# Editing a nanobody against a Rhodopseudomonas toxin

A glutamate sits on a helix of a Rhodopseudomonas toxin, with other acidic residues nearby and a leucine one turn away. That mix of charge and grease is our target, and the binder is a nanobody. Every structure and outcome here is a computed prediction, with no affinity measurement behind it.

Target: MARKFRLSEQAEADLNSIWRYIASADVRAANGQIDRLTEAMDLLAEAPLAGRARPEFGAQLRSFFLRGYTIFYVVTPGGIEIARVLHERMDIDPADFS

Starting nanobody: QVQLQESGGGLVQPGGSLRLSCAASGRTFGRGAMSWFRQAPGKEREFVAVASWAVDIEFYADSVQGRFTVSRDDAKNTVYLQMNSLKPEDTAVYYCAIRVRIGRFEKYRYWGQGTQVTVSA

Structure prediction before any mutation:
Amino acid sequence: MARKFRLSEQAEADLNSIWRYIASADVRAANGQIDRLTEAMDLLAEAPLAGRARPEFGAQLRSFFLRGYTIFYVVTPGGIEIARVLHERMDIDPADFS
Amino acid sequence: QVQLQESGGGLVQPGGSLRLSCAASGRTFGRGAMSWFRQAPGKEREFVAVASWAVDIEFYADSVQGRFTVSRDDAKNTVYLQMNSLKPEDTAVYYCAIRVRIGRFEKYRYWGQGTQVTVSA
Repeated sequence: MARKFRLSEQAEADLNSIWRYIASADVRAANGQIDRLTEAMDLLAEAPLAGRARPEFGAQLRSFFLRGYTIFYVVTPGGIEIARVLHERMDIDPADFS
Repeated sequence: QVQLQESGGGLVQPGGSLRLSCAASGRTFGRGAMSWFRQAPGKEREFVAVASWAVDIEFYADSVQGRFTVSRDDAKNTVYLQMNSLKPEDTAVYYCAIRVRIGRFEKYRYWGQGTQVTVSA
């Protein structure tokens, strides 16, 4: 019954990279950022249309911005699937989602 | 363990307003979120609204966007659902629920007993 998020392999790697980058200076801050991102993913799973449609990057793709990062996801029958988590300063390319 | 108690339901005419309350006891919500769900007779329980302290997010189902507003009183561990411009299709038992995260990806959801909202002429 409960709607859930699932991390793609690429999104999992994105979260690990984000954690490692921050944790080199401050492990508590790294844990906090991952907690905020996954909290937002939980909320998006409950309200999948709250993010902005991004057809320029993929027909089913949606995004939600939170504190320096953009969460890219698609809606699934059981909730959402997280495609990528990218820092706001990164150039975004349609190939990032293929 | 968290205990949730809803109140404020009742009978109201179409176009009317109600405010539901959800009081929590036991512990603070930390990284949790408080949600409202509803269940009409013969239908599955559906999402209505959510508020999160951790990320300052409030989301609404499309069917209630612009008519319902979530608010909270952190000192009282209470969340409110202000329901305006009520319609017969809003008739349901309304439940509050809280999601508590234990690990990065582990969570539990606790439910209240529900409060009946009936919108009829």

Numbering runs sequentially along each chain, not by an antibody scheme. At the start, the nanobody's CDR2 loop covers the toxin's Leu43, while CDR3 arginines pair with its Glu39 and Asp42. Edited residues always belong to the nanobody, and each mutant is compared with the working design, the best so far.

## Arg99 to Leu

Does this CDR3 edit impair predicted binding?

Result: Yes. Arg99 forms a salt bridge with the toxin's Glu39, whereas leucine only rests against its Asp42. Losing the charge pair probably costs more than the new packing repays in this setting.

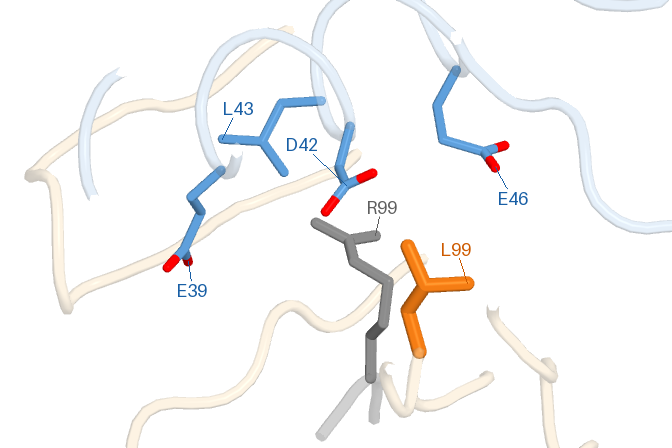
Arg99 to Leu near Glu39 and Asp42, with the old side chain gray, the new one orange and the target's residues blue. Here and below, any dashes link polar atoms that lie close in one sampled model; only those that persist from model to model count as bonds in the text.

## Ala33 to Leu

Would this CDR1 edit help or hurt the modelled interaction?

Result: Hurt, badly. Alanine grazes the toxin's Glu39, while leucine reaches its Asp42 and Leu43. The pose shifts, and the nanobody's Ser52 and Phe59 both leave Leu43, suggesting there is little room here.

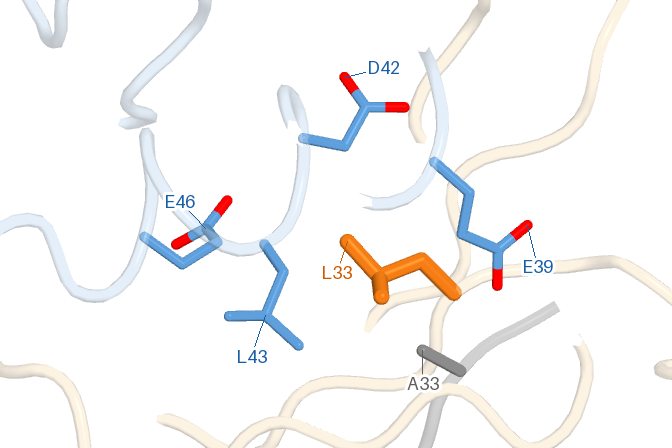
Ala33 to Leu, with the toxin's Glu39, Asp42 and Leu43.

## Ala54 to Leu

What is this CDR2 edit predicted to do to binding?

Result: Improvement. Alanine hardly reaches the toxin's Arg67, but leucine lies against its Asp35, Arg36 and Glu39. Charged side chains have hydrocarbon stems, which may explain the fit. This mutant becomes the working design.

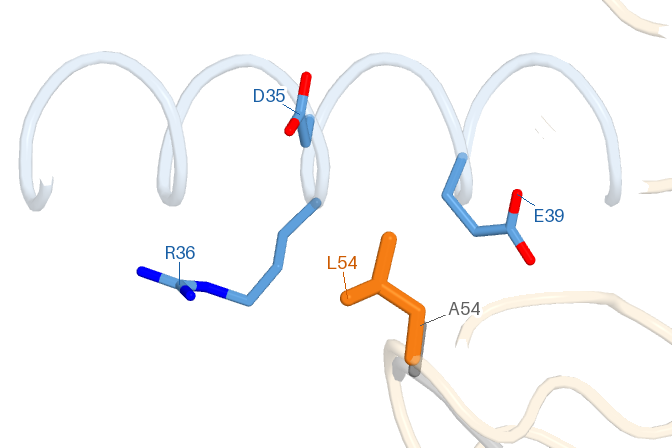
Ala54 to Leu, with the toxin's Asp35, Arg36 and Glu39.

## Val50 to Phe, Ser52 to His, Phe59 to Tyr, Arg99 to Tyr

Do these edits weaken predicted binding?

Result: Yes, greatly. Phe50 still meets the toxin's Leu43, and His52 keeps the hydrogen bond to its Glu39. But Tyr59 loses the toxin's Leu44 and Phe64, Tyr99 forms no salt bridges, and the pose shifts. The combined bulk may be too much.

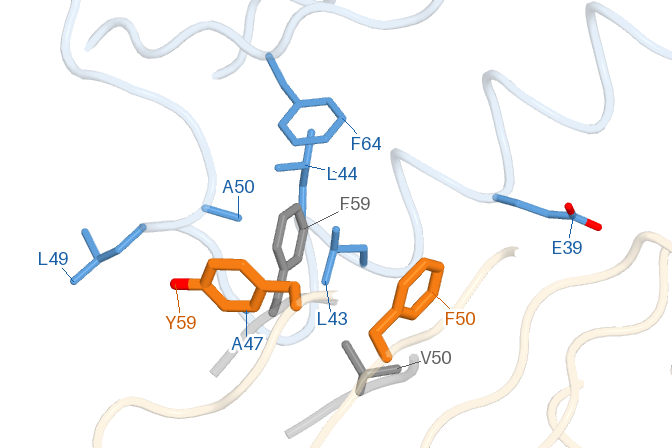
Phe59 to Tyr and Val50 to Phe, with the toxin's Leu43, Leu44 and Phe64.

## Gly32 to Ser, Val55 to Ile, Arg99 to Leu, Lys107 to Arg

Would this set help or hurt predicted binding?

Result: Help. In CDR2, Ile55 adds the toxin's Ala40 to valine's contacts. In CDR3, Arg107 keeps lysine's salt bridge to the toxin's Asp42 and adds a hydrogen bond to its Thr38. Ser32, in CDR1, makes no lasting contact.

Leu99 again gives up arginine's charge pairing, so an edit that hurts alone can belong to a better combination. No single edit can take the credit, and all four enter the working design.

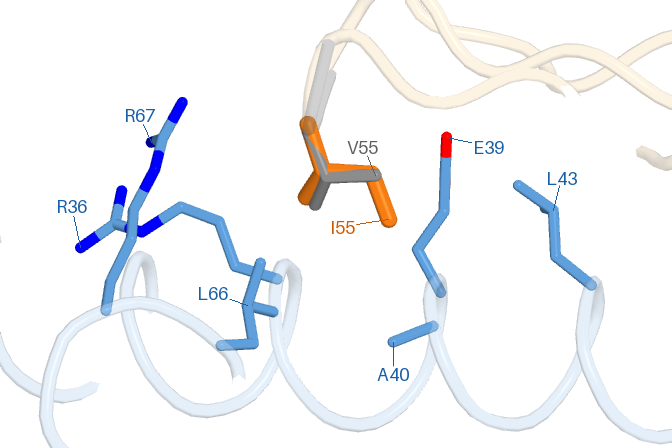
Val55 to Ile, with the toxin's Arg36, Glu39, Ala40 and Leu66.

## Val50 to Ala, Arg101 to Ser, Arg104 to Phe, Arg107 to Ser

How would you sum up the predicted effect on binding?

Result: A steep decline. Phe104 gains the toxin's Trp19, but Ala50 nearly loses its Leu43. The serines drop the salt bridges from Arg101 to the toxin's Asp35 and Glu39, and from Arg107 to its Asp42. Removing positive charge opposite an acidic helix is a likely contributor.

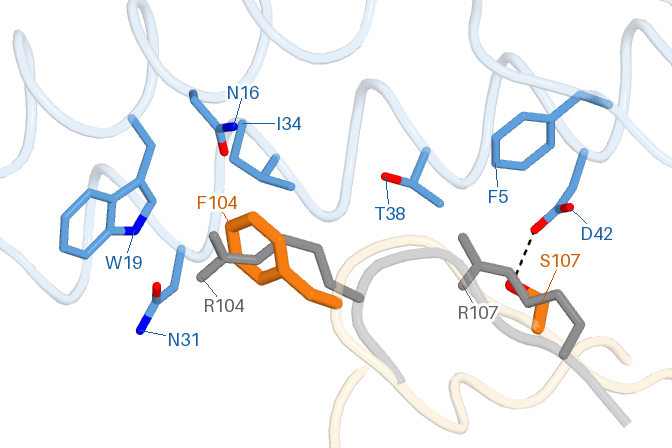
Arg104 to Phe and Arg107 to Ser, with the toxin's Trp19, Ile34, Thr38 and Asp42.

## Val50 to Tyr

Does this CDR2 edit impair modelled binding?

Result: Yes. Tyrosine touches the toxin's Leu43 just as valine does, but the nanobody's Ser52 and Ile57 lose their hold on it. The ring seems to crowd out its neighbours.

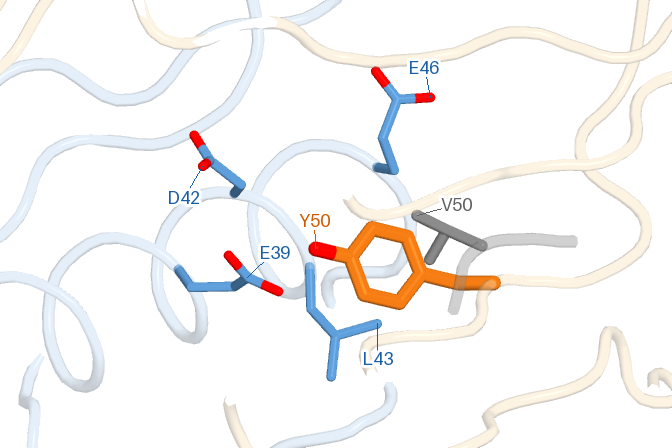
Val50 to Tyr, with the toxin's Leu43 and nearby acidic residues.

## Arg109 to Pro

Would this CDR3 edit help or hurt the predicted interaction?

Result: Hurt. Proline keeps arginine's contact with the toxin's Ala2 but loses the salt bridge to its Glu46. The nanobody's framework Phe37 also leaves Ala2. Proline constrains the backbone, which may disturb this end of the loop.

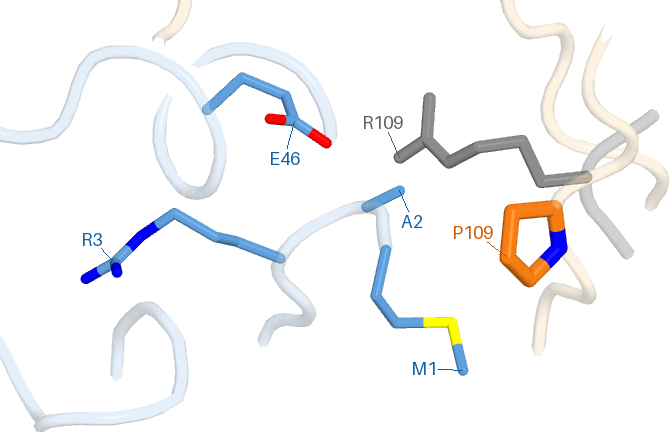
Arg109 to Pro, with the toxin's Met1, Ala2 and Glu46.

## Ala51 to Pro, Leu54 to Pro, Ile57 to Phe, Phe59 to Met

What is the predicted consequence of these CDR2 edits for binding?

Result: A large decline. Phe57 gains the toxin's Ala40 and Leu66, but Pro54 abandons leucine's contacts and Met59 loses the toxin's Leu44 and Ala47. The nanobody's Ser52 also loses its hydrogen bond to the toxin's Glu39. The prolines may be reshaping the loop.

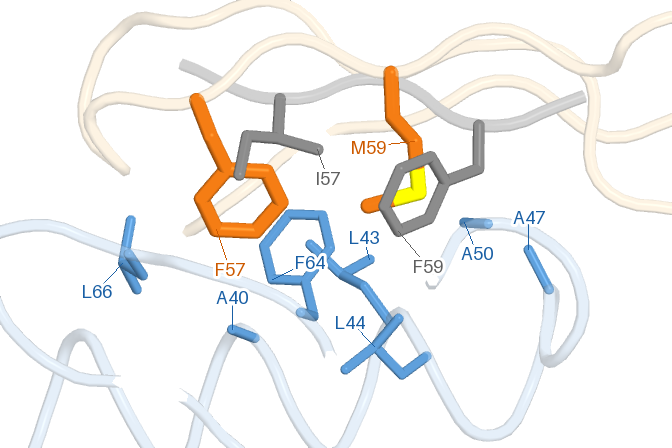
Phe59 to Met and Ile57 to Phe, with the toxin's Leu43, Leu44, Phe64 and Leu66.

## Val50 to Leu

Does this edit weaken predicted binding?

Result: Yes. Leucine keeps the contact with the toxin's Leu43, but the nanobody's Ser52 comes off that residue, and its Phe47 leaves the toxin's Glu46. As with tyrosine, the larger side chain appears to unsettle a snug fit.

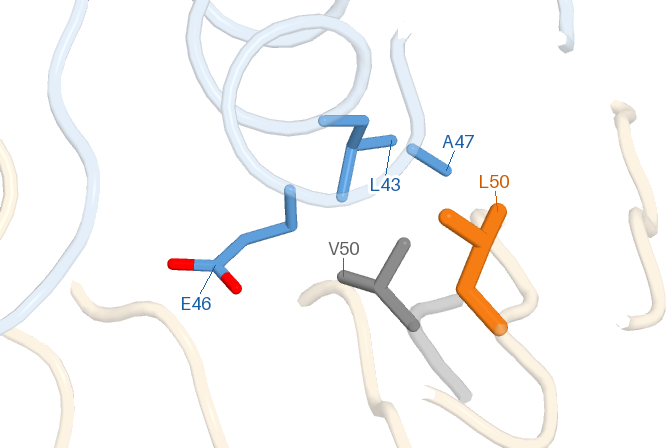
Val50 to Leu, with the toxin's Leu43, Glu46 and Ala47.

## Arg109 to Ser

Would this edit help or hurt modelled binding?

Result: Neither, really, and the working design keeps arginine. Serine trades the contacts with the toxin's Ala2 and Glu46 for a hydrogen bond to its Met1 backbone. The salt bridge looks replaceable, so its loss alone probably does not explain proline's result.

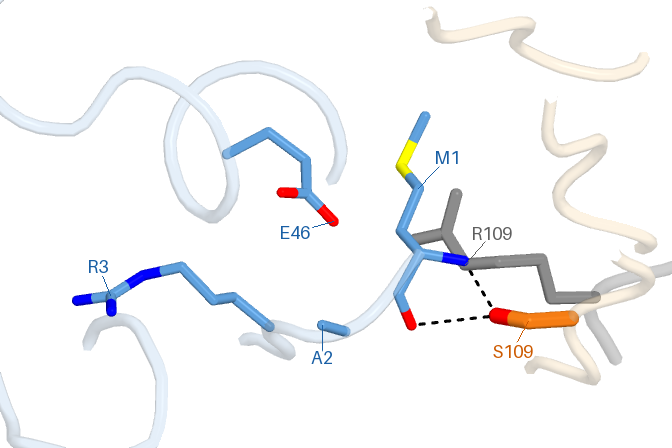
Arg109 to Ser, with the toxin's Met1, Ala2 and Glu46.

## Val100 to Ile

In brief, what effect on binding is predicted for this CDR3 edit?

Result: Essentially none. Neither side chain stays in touch with the toxin, so the extra carbon has little to offer. Valine stays.

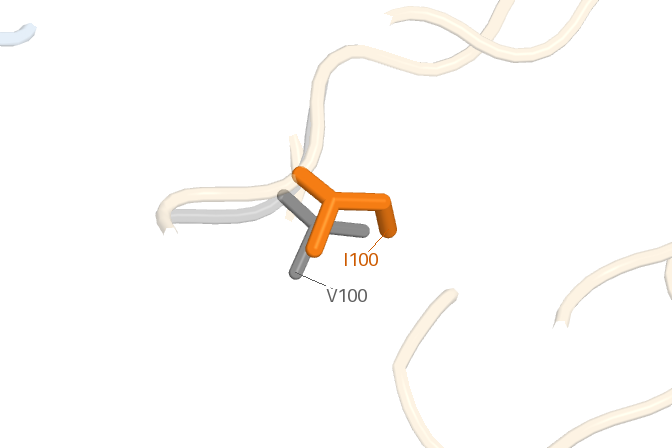
Val100 to Ile, with no target residue near enough to draw.

## Ala33 to Leu, Leu54 to Arg, Arg101 to Ser, Arg109 to Met

Do these edits impair predicted binding?

Result: Yes, severely. Arg54 gains a salt bridge to the toxin's Glu39, but Ser101 loses those to its Asp35 and Glu39, and Met109 merely packs against its Ala2 and Glu46. Leu33, already costly alone, again presses on the toxin's Asp42 and Leu43.

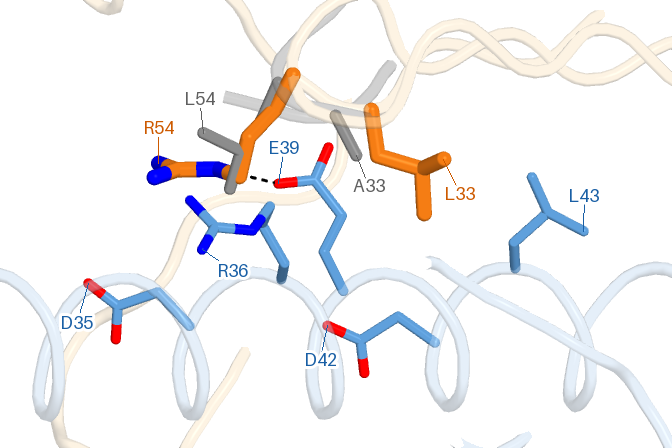
Leu54 to Arg and Ala33 to Leu, with the toxin's Asp35, Glu39, Asp42 and Leu43.

## Ser52 to Arg

Would this CDR2 edit help or hurt the computed interaction?

Result: Hurt, by a wide margin. Serine hydrogen-bonds to the toxin's Glu39 and touches its Leu43. With arginine the nanobody takes a different pose, and the new side chain meets the toxin's Asn31, Ile34 and Asp35. It is presumably too long for serine's place, however suitable its charge.

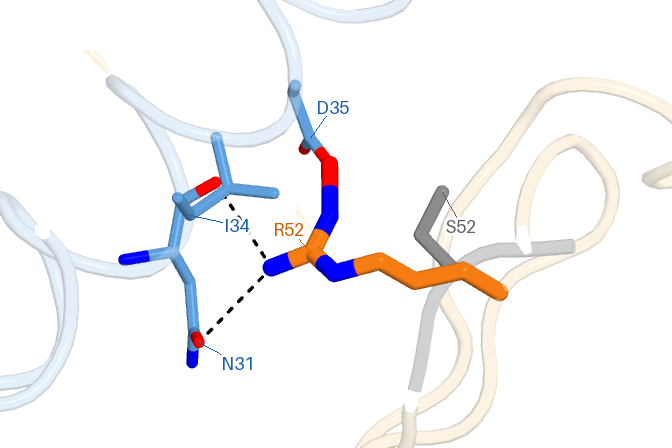
Ser52 to Arg, with the old binder laid onto the new pose beside the toxin's Asn31, Ile34 and Asp35.

## Arg31 to Asn, Ser52 to Thr, Arg101 to Tyr, Phe105 to His

How does predicted binding change with this set?

Result: A sharp decline. The mutant has no reliable pose, so its contacts cannot explain why. The edits replace Ser52 and Arg101, both partners of the toxin's Glu39, and CDR3's Phe105, which lies against the toxin's Leu7, Glu12, Leu15 and Thr38.

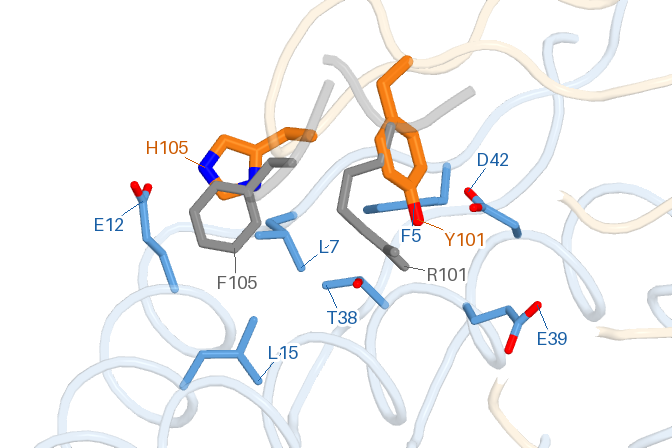
Phe105 to His and Arg101 to Tyr, with the toxin's Leu7, Leu15, Thr38 and Glu39.

## Ala33 to Arg, Val50 to Met, Ser52 to Met, Arg109 to Gln

Do these edits weaken modelled binding?

Result: Yes, greatly. Arg33 gains a salt bridge to the toxin's Asp42, but Met52 cannot keep serine's hydrogen bond to its Glu39, and Gln109 loses its Glu46. Positions 33, 50 and 52 all grow around the toxin's Leu43, so crowding is plausible.

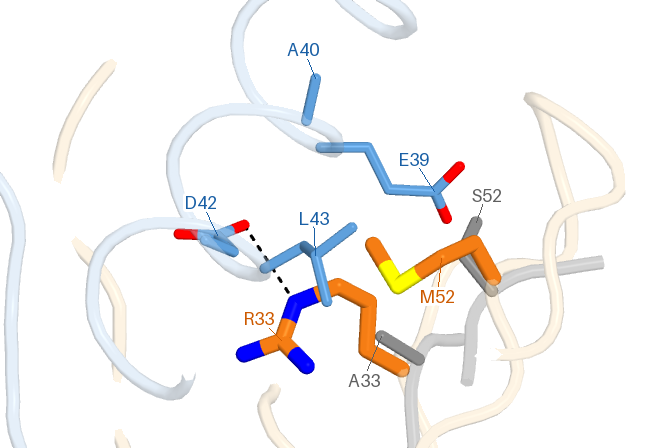
Ser52 to Met and Ala33 to Arg, with the toxin's Glu39, Asp42 and Leu43.

## Ala51 to Thr

Would this CDR2 edit help or hurt predicted binding?

Result: Neither, to speak of. Alanine only brushes the toxin's Leu43, and threonine makes no lasting contact, so little seems to be at stake. Alanine stays.

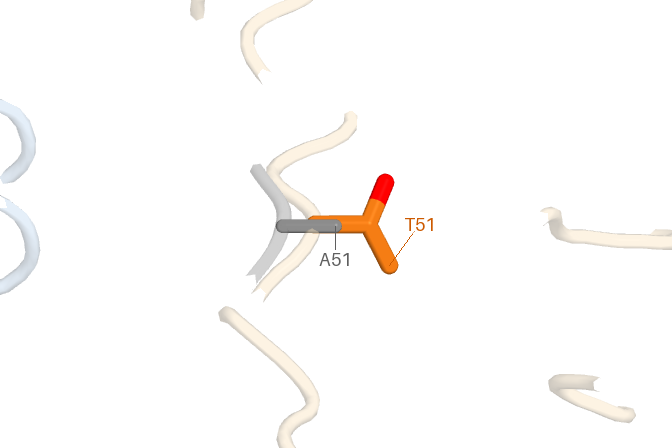
Ala51 to Thr, with no target residue close enough to show.

## Ser52 to Thr, Ile57 to Thr, Arg104 to Lys, Phe105 to Tyr

In short, what do these edits do to predicted binding?

Result: A large decline. Lys104 and Tyr105 gain hydrogen bonds to the toxin's Asn16. However, Thr52 loses the bond to its Glu39, and Thr57 gives up isoleucine's packing on its Leu43 and Phe64. The CDR2 losses may outweigh the CDR3 gains.

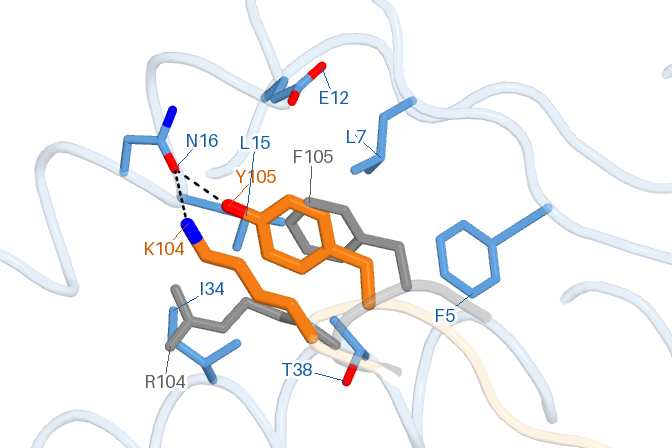
Phe105 to Tyr and Arg104 to Lys, with the toxin's Leu15, Asn16 and Ile34.

## What this target wants

The best design carries Gly32 to Ser, Ala54 to Leu, Val55 to Ile, Arg99 to Leu and Lys107 to Arg. It is predicted to bind far better than the start, with a confidently modelled interface.

Final nanobody: QVQLQESGGGLVQPGGSLRLSCAASGRTFGRSAMSWFRQAPGKEREFVAVASWLIDIEFYADSVQGRFTVSRDDAKNTVYLQMNSLKPEDTAVYYCAILVRIGRFERYRYWGQGTQVTVSA

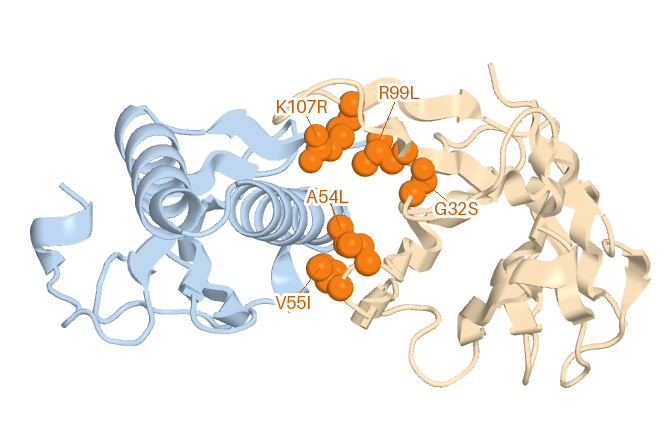
The final complex, with the target pale blue, the binder pale orange and side chains that differ from the start as orange spheres.

The predictions favor a hydrophobic CDR2: Val50, Ile57 and Phe59 around the toxin's Leu43, with Leu54 and Ile55 along its Arg36 and Glu39. Leu54 is the only gain shown by a single edit. They also favor small side chains at the nanobody's positions 33 and 52, with serine at 52 hydrogen-bonding to the toxin's Glu39.

In CDR3, the favored design sets Arg101 and Arg107 against the toxin's Asp35, Glu39 and Asp42, and Phe105 against its Leu7 and Leu15, though none is tested alone. Positions 51, 100 and 109 tolerate some change.

The predictions argue against extra bulk at 33, 50 or 52, proline at 109 and probably in CDR2, and stripping positive charge from 101 and 107. A new salt bridge or hydrogen bond appears to be worth little if it comes at the expense of the fit around the toxin's Glu39 and Leu43.